# Substitutions in a nanobody against a bacterial plasmid stabilization protein

The target, plasmid stabilization protein: MYAVKWTETATGLLEAISDKRVQRGIYARAGQLAHSPEDQGKPLVSELAGFRSVRAAGQKYRIVYRVQRQDVIVVVVAVGRRKHGDAADIYALARRLLKQRLVPVPTQRAKK

The starting nanobody, numbered sequentially along its chain: EVQLVESGGGLVQAGGSLRLSCAASGFTFEFYDMGWYRQAPGKQRVVVASILMHGSTTYANSVKGRFTISRDNAKNTVYLQMNSLKPEDTAVYYCARETLLGNSLRPSWGQGTQVTVSS

A model of the two together, with the target as the first chain:
Amino acid sequence: MYAVKWTETATGLLEAISDKRVQRGIYARAGQLAHSPEDQGKPLVSELAGFRSVRAAGQKYRIVYRVQRQDVIVVVVAVGRRKHGDAADIYALARRLLKQRLVPVPTQRAKK
Amino acid sequence: EVQLVESGGGLVQAGGSLRLSCAASGFTFEFYDMGWYRQAPGKQRVVVASILMHGSTTYANSVKGRFTISRDNAKNTVYLQMNSLKPEDTAVYYCARETLLGNSLRPSWGQGTQVTVSS
């Protein structure tokens, strides 16, 4: 069973969601990542390689996370809406956060 | 403004118990990991226990089986139940709101409460 931790930025994104049903749905979905997090969702690619995402609170929200197997933790790094081609899209946001070093990175990353 | 107010410290005989409380305000308490840290005279502040927003707990090896961290989200309060106290547990105990920035925890601290365990 994995401990689920959230970055400061991810917590801020959750807090900013005004629809409380969506907010609670994302919170609950993230808690489920404690169990077999690498069997859930999909791995991300390119600039976001090493992260995974799951759908949450309906069809248009995503939780972006990373599994740290050595420490037995899941780190939620961003939450938000999927909006293809929009600067507000969750994956565009995740890429910006990675560039700004506002998400945790492994000390040394193994190639897959 | 983040405010963390510890209470429940005091003087206790070895083998005794204390329950620390930390009242939190100024943030959405249920969305943050919380912890208890302690600082003995001349020593660095070190983690004693943490409780994650989703309920998982961790403890320093020196307190496992004796201390229990808990939280009450309805009351915006985190607790530390300390049993079987030893003189080595003497320290100022700090409540902390923990955030993760990069690979490092970034605590926000309370003012602390003194715990003194006499032999």
């Amino acid at each position: 069973m994995y401990a689920v931790k959230w970055t400061e930025t991810a917590t801020g994104l959750l807090e900013a969601i005004s629809d409380k049903r969506v907010q609670r749905g994302i919170y609950a979905r993230a808690g489920q990542l404690a169990h077999s997090p690498e069997d859930q969702g999909k791995p991300l690619v390119s600039e976001l390689a090493g992260f995974r995402s799951v759908r949450a609170a309906g069809q248009k929200y995503r939780i972006v996370y990373r599994v740290q197997r050595q420490d037995v933790i899941v780190v939620v790094v961003a939450v938000g809406r999927r909006k293809h081609g929009d600067a507000a899209d969750i994956y565009a946001l995740a890429r910006r956060l990675l560039k700004q070093r506002l998400v945790p990175v492994p000390t040394q990353r193994a190639k897959k | 403004e983040v405010q963390l107010v510890e209470s429940g410290g005091g003087l206790v005989q070895a083998g005794g118990s204390l329950r620390l409380s930390c009242a939190a305000s100024g943030f959405t308490f249920e969305f943050y990991d919380m912890g208890w840290y302690r600082q003995a005279p001349g020593k660095q502040r070190v983690v004693v226990a943490s409780i994650l927003m989703h309920g998982s707990t961790t403890y320093a090896n020196s307190v496992k089986g004796r201390f229990t961290i808990s939280r009450d989200n309805a009351k915006n309060t985190v607790y530390l139940q300390m049993n079987s106290l030893k003189p080595e547990d003497t320290a100022v105990y700090y409540c902390a709101r923990e955030t993760l920035l990069g690979n490092s925890l970034r605590p926000s601290w309370g003012q602390g409460t003194q715990v003194t365990v006499s032999s």

All structures and binding effects here are computed predictions, not experimental measurements.

## F31Y

Q: Is the target predicted to be held more firmly with F31Y?

A: No, about as firmly. In the binder's CDR1 loop, F31 rests against target helix residues L14, E15, Q23 and Y27. Tyrosine adds a hydrogen bond to Q23 but gives up the E15 contact, perhaps an even trade. The starting sequence remains the working design.

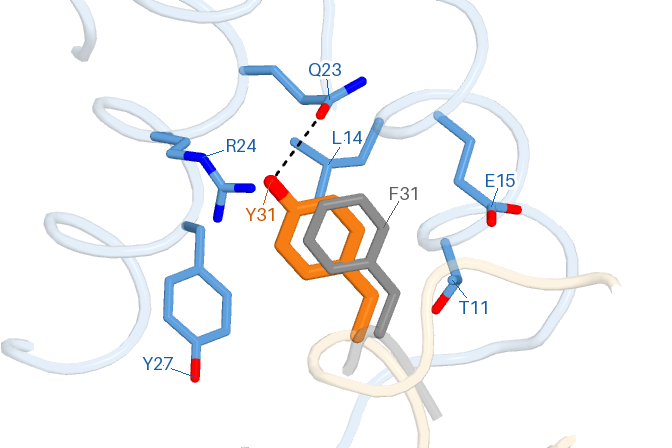
F31Y, with the old side chain gray, the new one orange, and target residues including L14, E15, Q23 and Y27 blue. Dashes in these pictures mark polar contacts in a single prediction; only those that persist from model to model count as bonds in the text.

## F31W, L52P and N103T

Q: Do F31W, L52P and N103T impair predicted binding?

A: Yes, severely, and the mutant cannot be placed reliably. Tryptophan enlarges the ring at 31, proline constrains CDR2 where L52 meets target A3 and K5, and threonine replaces a CDR3 asparagine that hydrogen-bonds to the backbone of target V105. Any of these could be responsible.

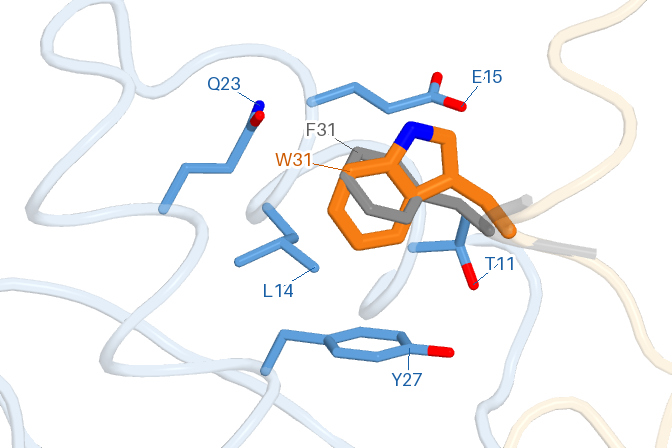
F31W beside target L14, E15, Q23 and Y27.

## L52Y, T99L and G102D

Q: Are L52Y, T99L and G102D expected to make the binder stickier?

A: No, far less sticky. In the working design, L52 lies on a target strand, T99 meets target E8, and G102 grazes target V103 and P104. Larger side chains may crowd these spots, though no dependable pose emerges to confirm it.

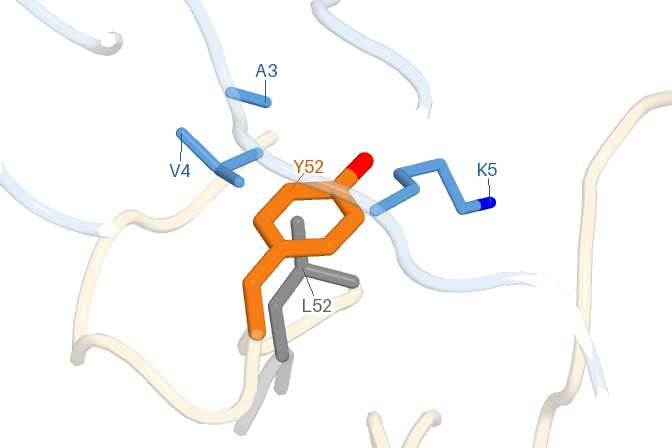
L52Y beside target A3, V4 and K5.

## E30I, L52Y and N103D

Q: Do E30I, L52Y and N103D give a firmer modelled grip than the working design has?

A: No, a weaker one. Isoleucine removes a charge near target Y27, tyrosine adds bulk by target A3 and K5, and aspartate cannot donate a hydrogen bond to the target backbone as asparagine can. The mutant's placement is uncertain, leaving the cause open.

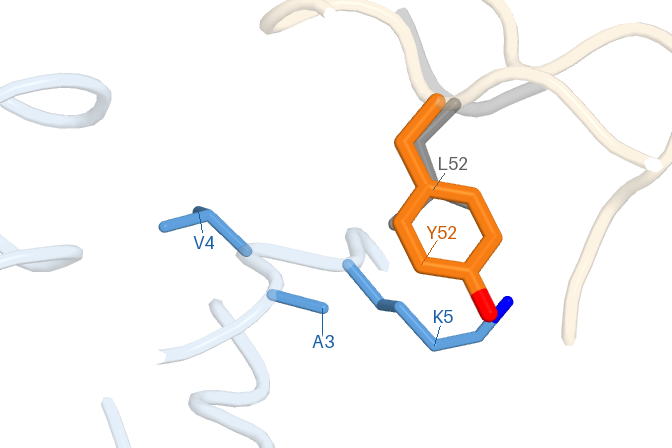
L52Y with target strand residues A3 to K5.

## E30L and L101A

Q: Is computed binding impaired by E30L and L101A?

A: No, it improves. Binder E30 only brushes target Y27, whereas leucine settles against both Y27 and R24, plausibly because it suits the ring and the arginine's hydrocarbon stem. Binder position 101 makes little contact before or after.

Elsewhere, binder R106 gains a salt bridge to target E8, while binder T28 loses its hydrogen bond and packing with target E15, and binder D33 its salt bridge to target K5. Neither substitution is tested alone, and both enter the working design.

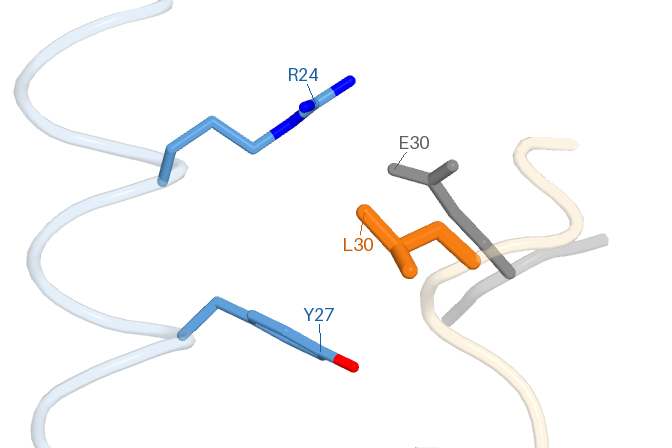
E30L beside target R24 and Y27.

## F31W, H54Y and N103D

Q: Should we expect a stickier binder from F31W, H54Y and N103D?

A: No, a much less sticky one. The new rings do find partners: W31 adds target E15, and Y54 keeps histidine's hydrogen bond to target W6 and adds one to Y27's backbone, though it leaves A30. Binder D103 stays peripheral.

However, the binder shifts. Its L100 reaches target V75, but its L30 loses target Y27 and its Y32 loses target E15. Bigger rings may fit at their neighbours' expense.

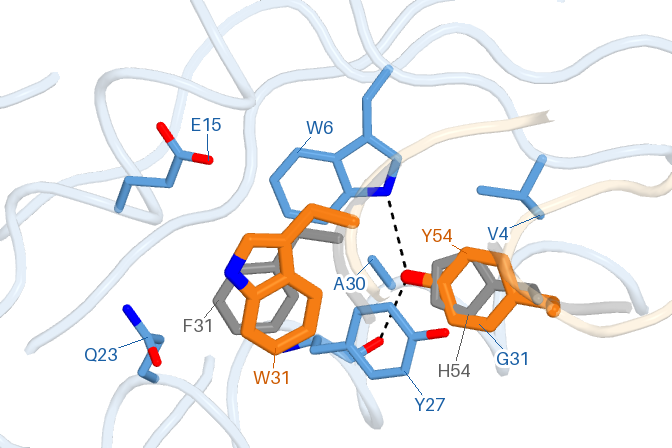
H54Y and F31W among target W6, E15, Y27 and A30.

## M53L, L100Y and N103L

Q: Is the target bound more firmly in the prediction with M53L, L100Y and N103L?

A: No, far less firmly, with no trustworthy pose. Binder M53 normally nestles against target W6 and Y27, and binder L100 against target T7, while N103 is by now marginal. Both 53 and 100 also make backbone hydrogen bonds, which differently shaped side chains might disturb.

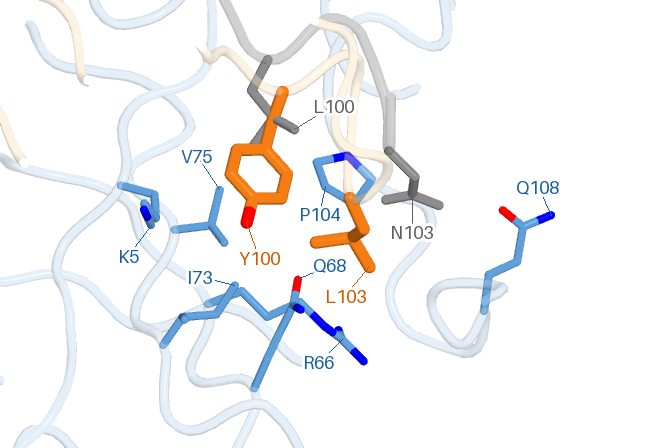
L100Y and N103L with target residues including K5, R66, V75 and P104.

## F31V and G102D

Q: Do F31V and G102D harm modelled binding?

A: Yes, greatly. Valine may be too short to span target L14, Q23 and Y27 as phenylalanine does, and aspartate replaces a flexible glycine near target P104. Without a reliable structure, both explanations are tentative.

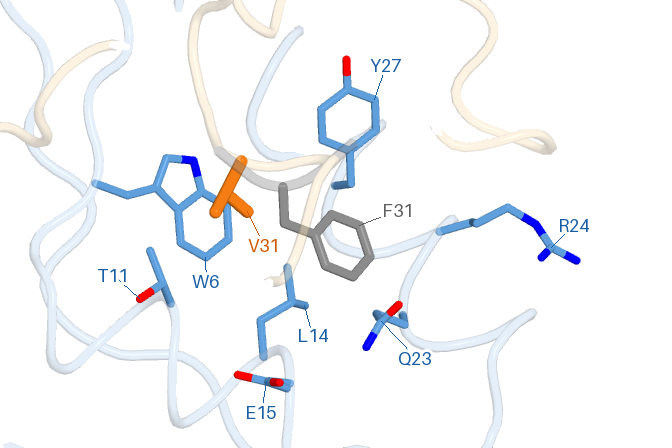
F31V amid target L14, Q23 and Y27.

## H54L and N103D

Q: Are H54L and N103D predicted to make the binder stickier?

A: No, far less sticky, and its position becomes uncertain. Binder H54 fits among target V4, Y27, A30 and G31 and hydrogen-bonds to W6. Leucine's side chain cannot make that bond, a plausible cost, although N103D may contribute.

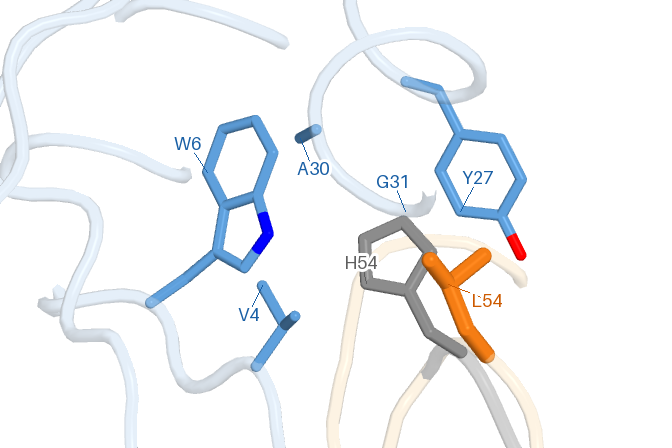
H54L laid onto the earlier design's pose, with target V4, W6, Y27, A30 and G31.

## T28S, T99S and G102L

Q: Might T28S, T99S and G102L tighten the computed hold on the target?

A: No, they loosen it sharply. The serines each remove a methyl group, at 28 near target E15 and at 99 against target E8. Leucine may restrict CDR3 where glycine skims target P104, but there is no convincing pose to judge from.

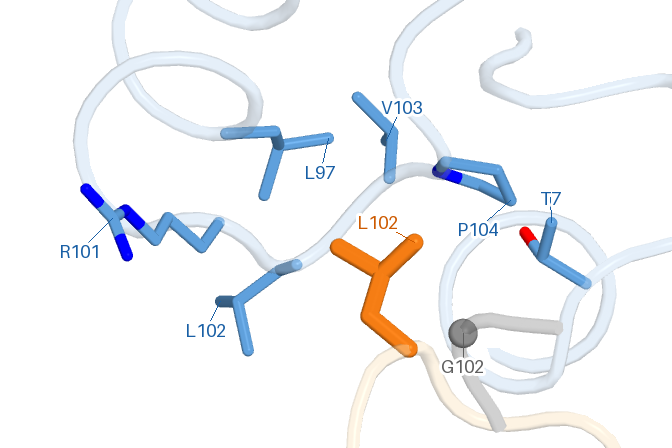
G102L laid onto the earlier design's pose, near target R101 to P104.

## L52Q

Q: Does L52Q alone impair predicted binding?

A: Yes, severely, leaving no well-defined complex. Binder L52 covers target A3 and K5, whose methyl group and long hydrocarbon stem offer a greasy surface. Polar glutamine probably suits that surface poorly.

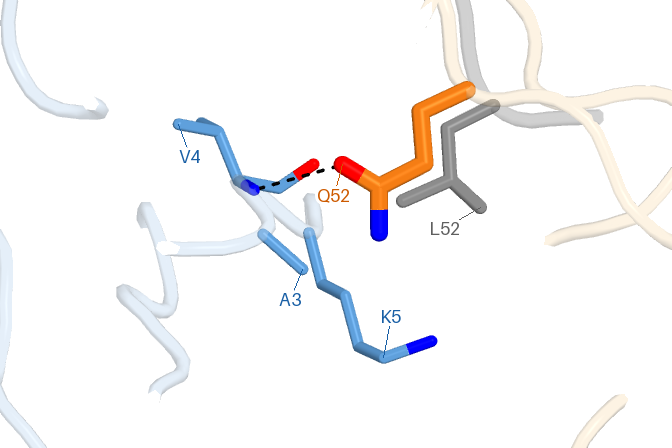
L52Q next to target A3, V4 and K5.

## F31Y alongside L30 and A101

Q: Is F31Y expected to make the current working design stickier?

A: Yes, stickier. Tyrosine retains phenylalanine's contacts with target L14, Q23 and Y27, adds E15 and R24, and hydrogen-bonds to Q23. The same substitution is neutral in the starting sequence, so the background matters, perhaps because neighbouring L30 seats the loop differently. Y31 is carried forward.

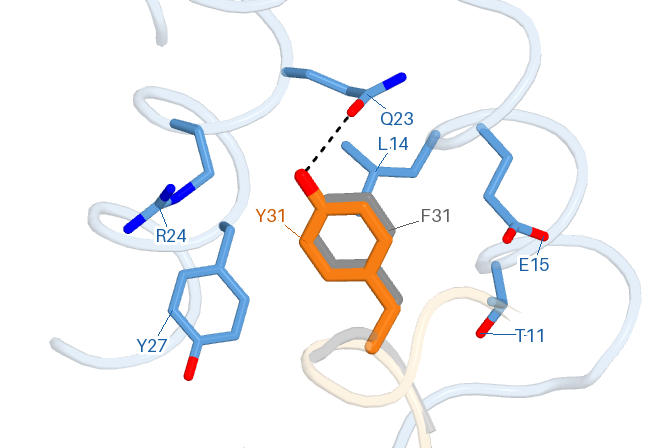
F31Y with target L14, E15, Q23, R24 and Y27.

## S56T, S104R and P107V

Q: Do S56T, S104R and P107V leave the target more firmly bound in the model?

A: Yes, more firmly. In CDR2, threonine touches target A3 just as serine does, with an extra methyl group to offer. Binder positions 104 and 107 have no lasting target contact before or after, and binder L52 loses target K5. The contacts do not explain the gain, but all three substitutions join the working design.

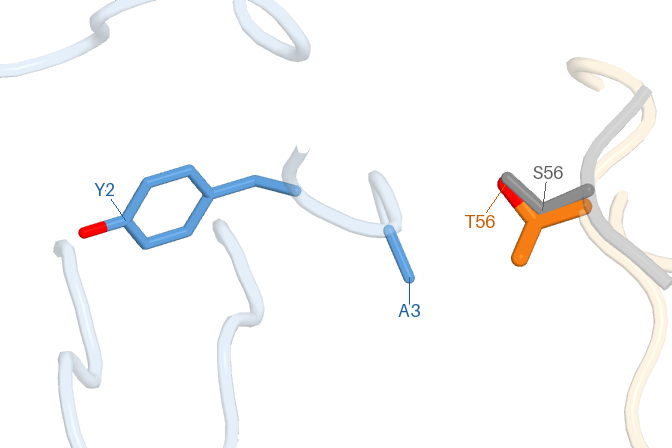
S56T beside target Y2 and A3.

## Y32N and R104S

Q: Do Y32N and R104S weaken computed binding?

A: No, it is left about intact. Asparagine gives up tyrosine's contact with target T11 and hydrogen bond to E15, while binder position 104 remains unengaged. The binder shifts, bringing its L100 against target V105 and its L105 against target R109, which may compensate. Neither substitution is kept.

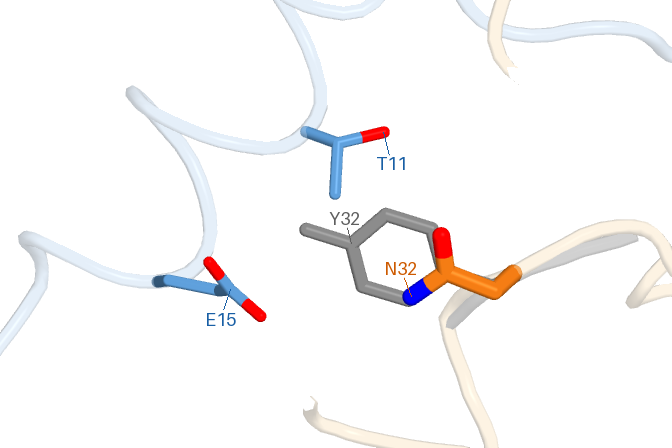
Y32N with target T11 and E15.

## R104Q

Q: Is R104Q predicted to make the binder stickier?

A: No, essentially unchanged. Neither side chain engages the target steadily, which suggests that a positive charge here is dispensable. The working design keeps R104.

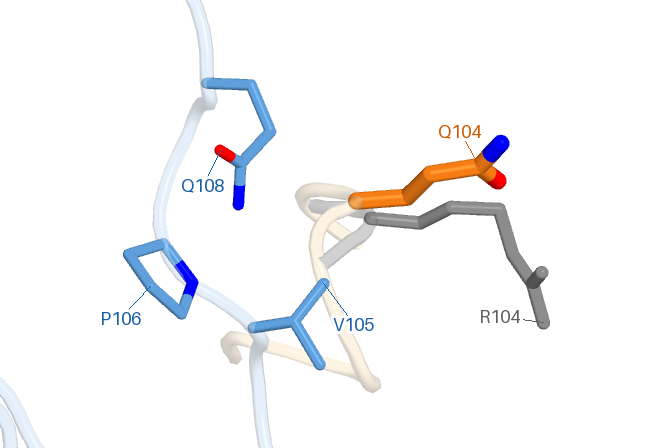
R104Q with target V105, P106 and Q108.

## T28S and Y31L

Q: Does the modelled grip get firmer with T28S and Y31L?

A: No, it gets far weaker. Serine keeps the hydrogen bond to target E15 and even adds packing and a backbone bond there. Leucine still reaches target L14, E15 and Y27, but loses R24 and Q23, including the hydrogen bond. The missing tyrosine is the likelier cause, though it is not isolated.

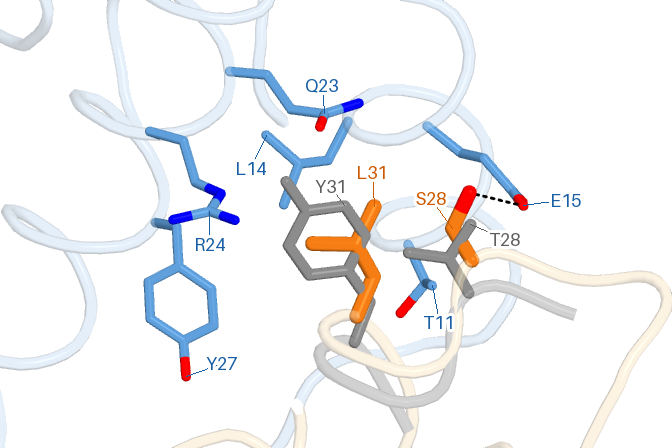
Y31L and T28S near target E15, Q23, R24 and Y27.

## L100Y

Q: Is predicted binding impaired by L100Y?

A: Yes, it is impaired. The backbone hydrogen bond to target E8 survives, but tyrosine loses leucine's fit against target T7. Binder T28 also loses its bond to target E15, although binder L52 regains target K5. A flat ring seems to suit this spot less well than a branched aliphatic chain.

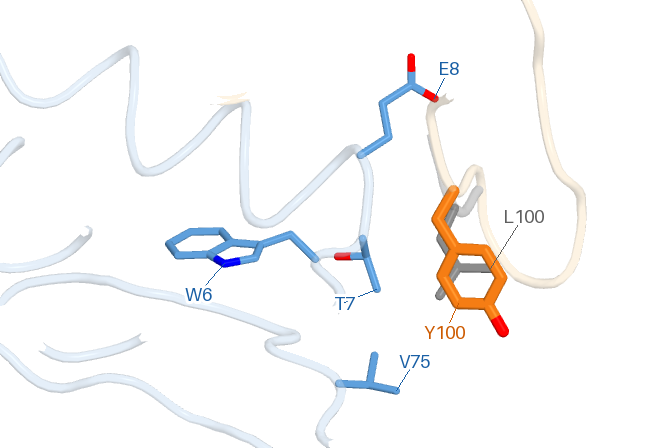
L100Y beside target W6, T7, E8 and V75.

## Y31P, Y32F and G102Q

Q: Would Y31P, Y32F and G102Q be expected to give a stickier binder?

A: No, a far less sticky one, with no credible pose. Proline lacks the ring and hydroxyl that engage target Q23 and its neighbours, phenylalanine lacks the hydroxyl for bonding to target E15, and glutamine adds bulk near target R101. Their effects cannot be separated.

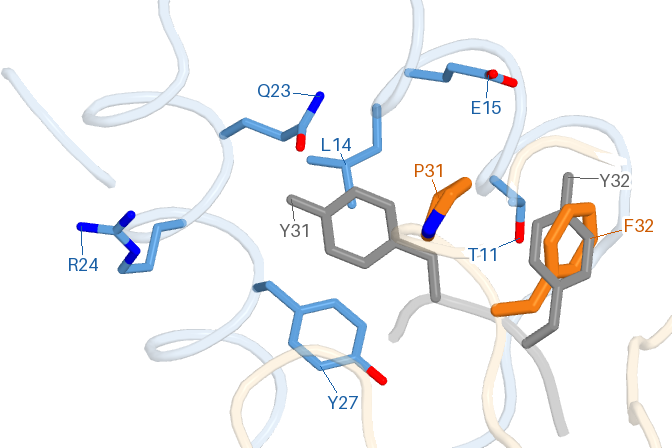
Y31P and Y32F with target T11, E15, Q23 and Y27.

## The final design

The best design carries E30L, F31Y, S56T, L101A, S104R and P107V. It is predicted to bind far better than the start, with a confidently modelled interface.

Its sequence: EVQLVESGGGLVQAGGSLRLSCAASGFTFLYYDMGWYRQAPGKQRVVVASILMHGTTTYANSVKGRFTISRDNAKNTVYLQMNSLKPEDTAVYYCARETLAGNRLRVSWGQGTQVTVSS

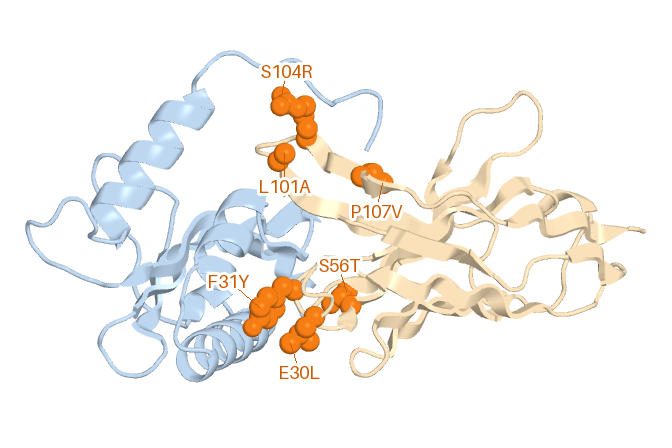
The final complex, with the target pale blue, the binder pale orange and side chains that differ from the start as orange spheres.

## What this target wants from a binder

On the target's helices, the predictions favor a CDR1 with leucine at 30, against target R24 and Y27, and tyrosine at 31, combining broad packing with a hydrogen bond to target Q23. Binder T28 and Y32 hydrogen-bond to target E15, although Y32 appears replaceable.

In CDR2, they favor nonpolar L52 beside target A3, with T56 nearby. M53 and H54 engage target W6 and Y27 and seem worth keeping, though they are only changed in combinations. In CDR3, aliphatic L100 fits target T7 and pairs its backbone with target E8, whose negative charge is met by binder R106. Binder position 104 tolerates several polar residues.

The clearest things to avoid are glutamine at 52 and tyrosine at 100, each unfavorable alone. Mutants with tryptophan, valine, leucine or proline at 31 also fare poorly, as do all those replacing binder G102 or N103, but accompanying substitutions may share the blame.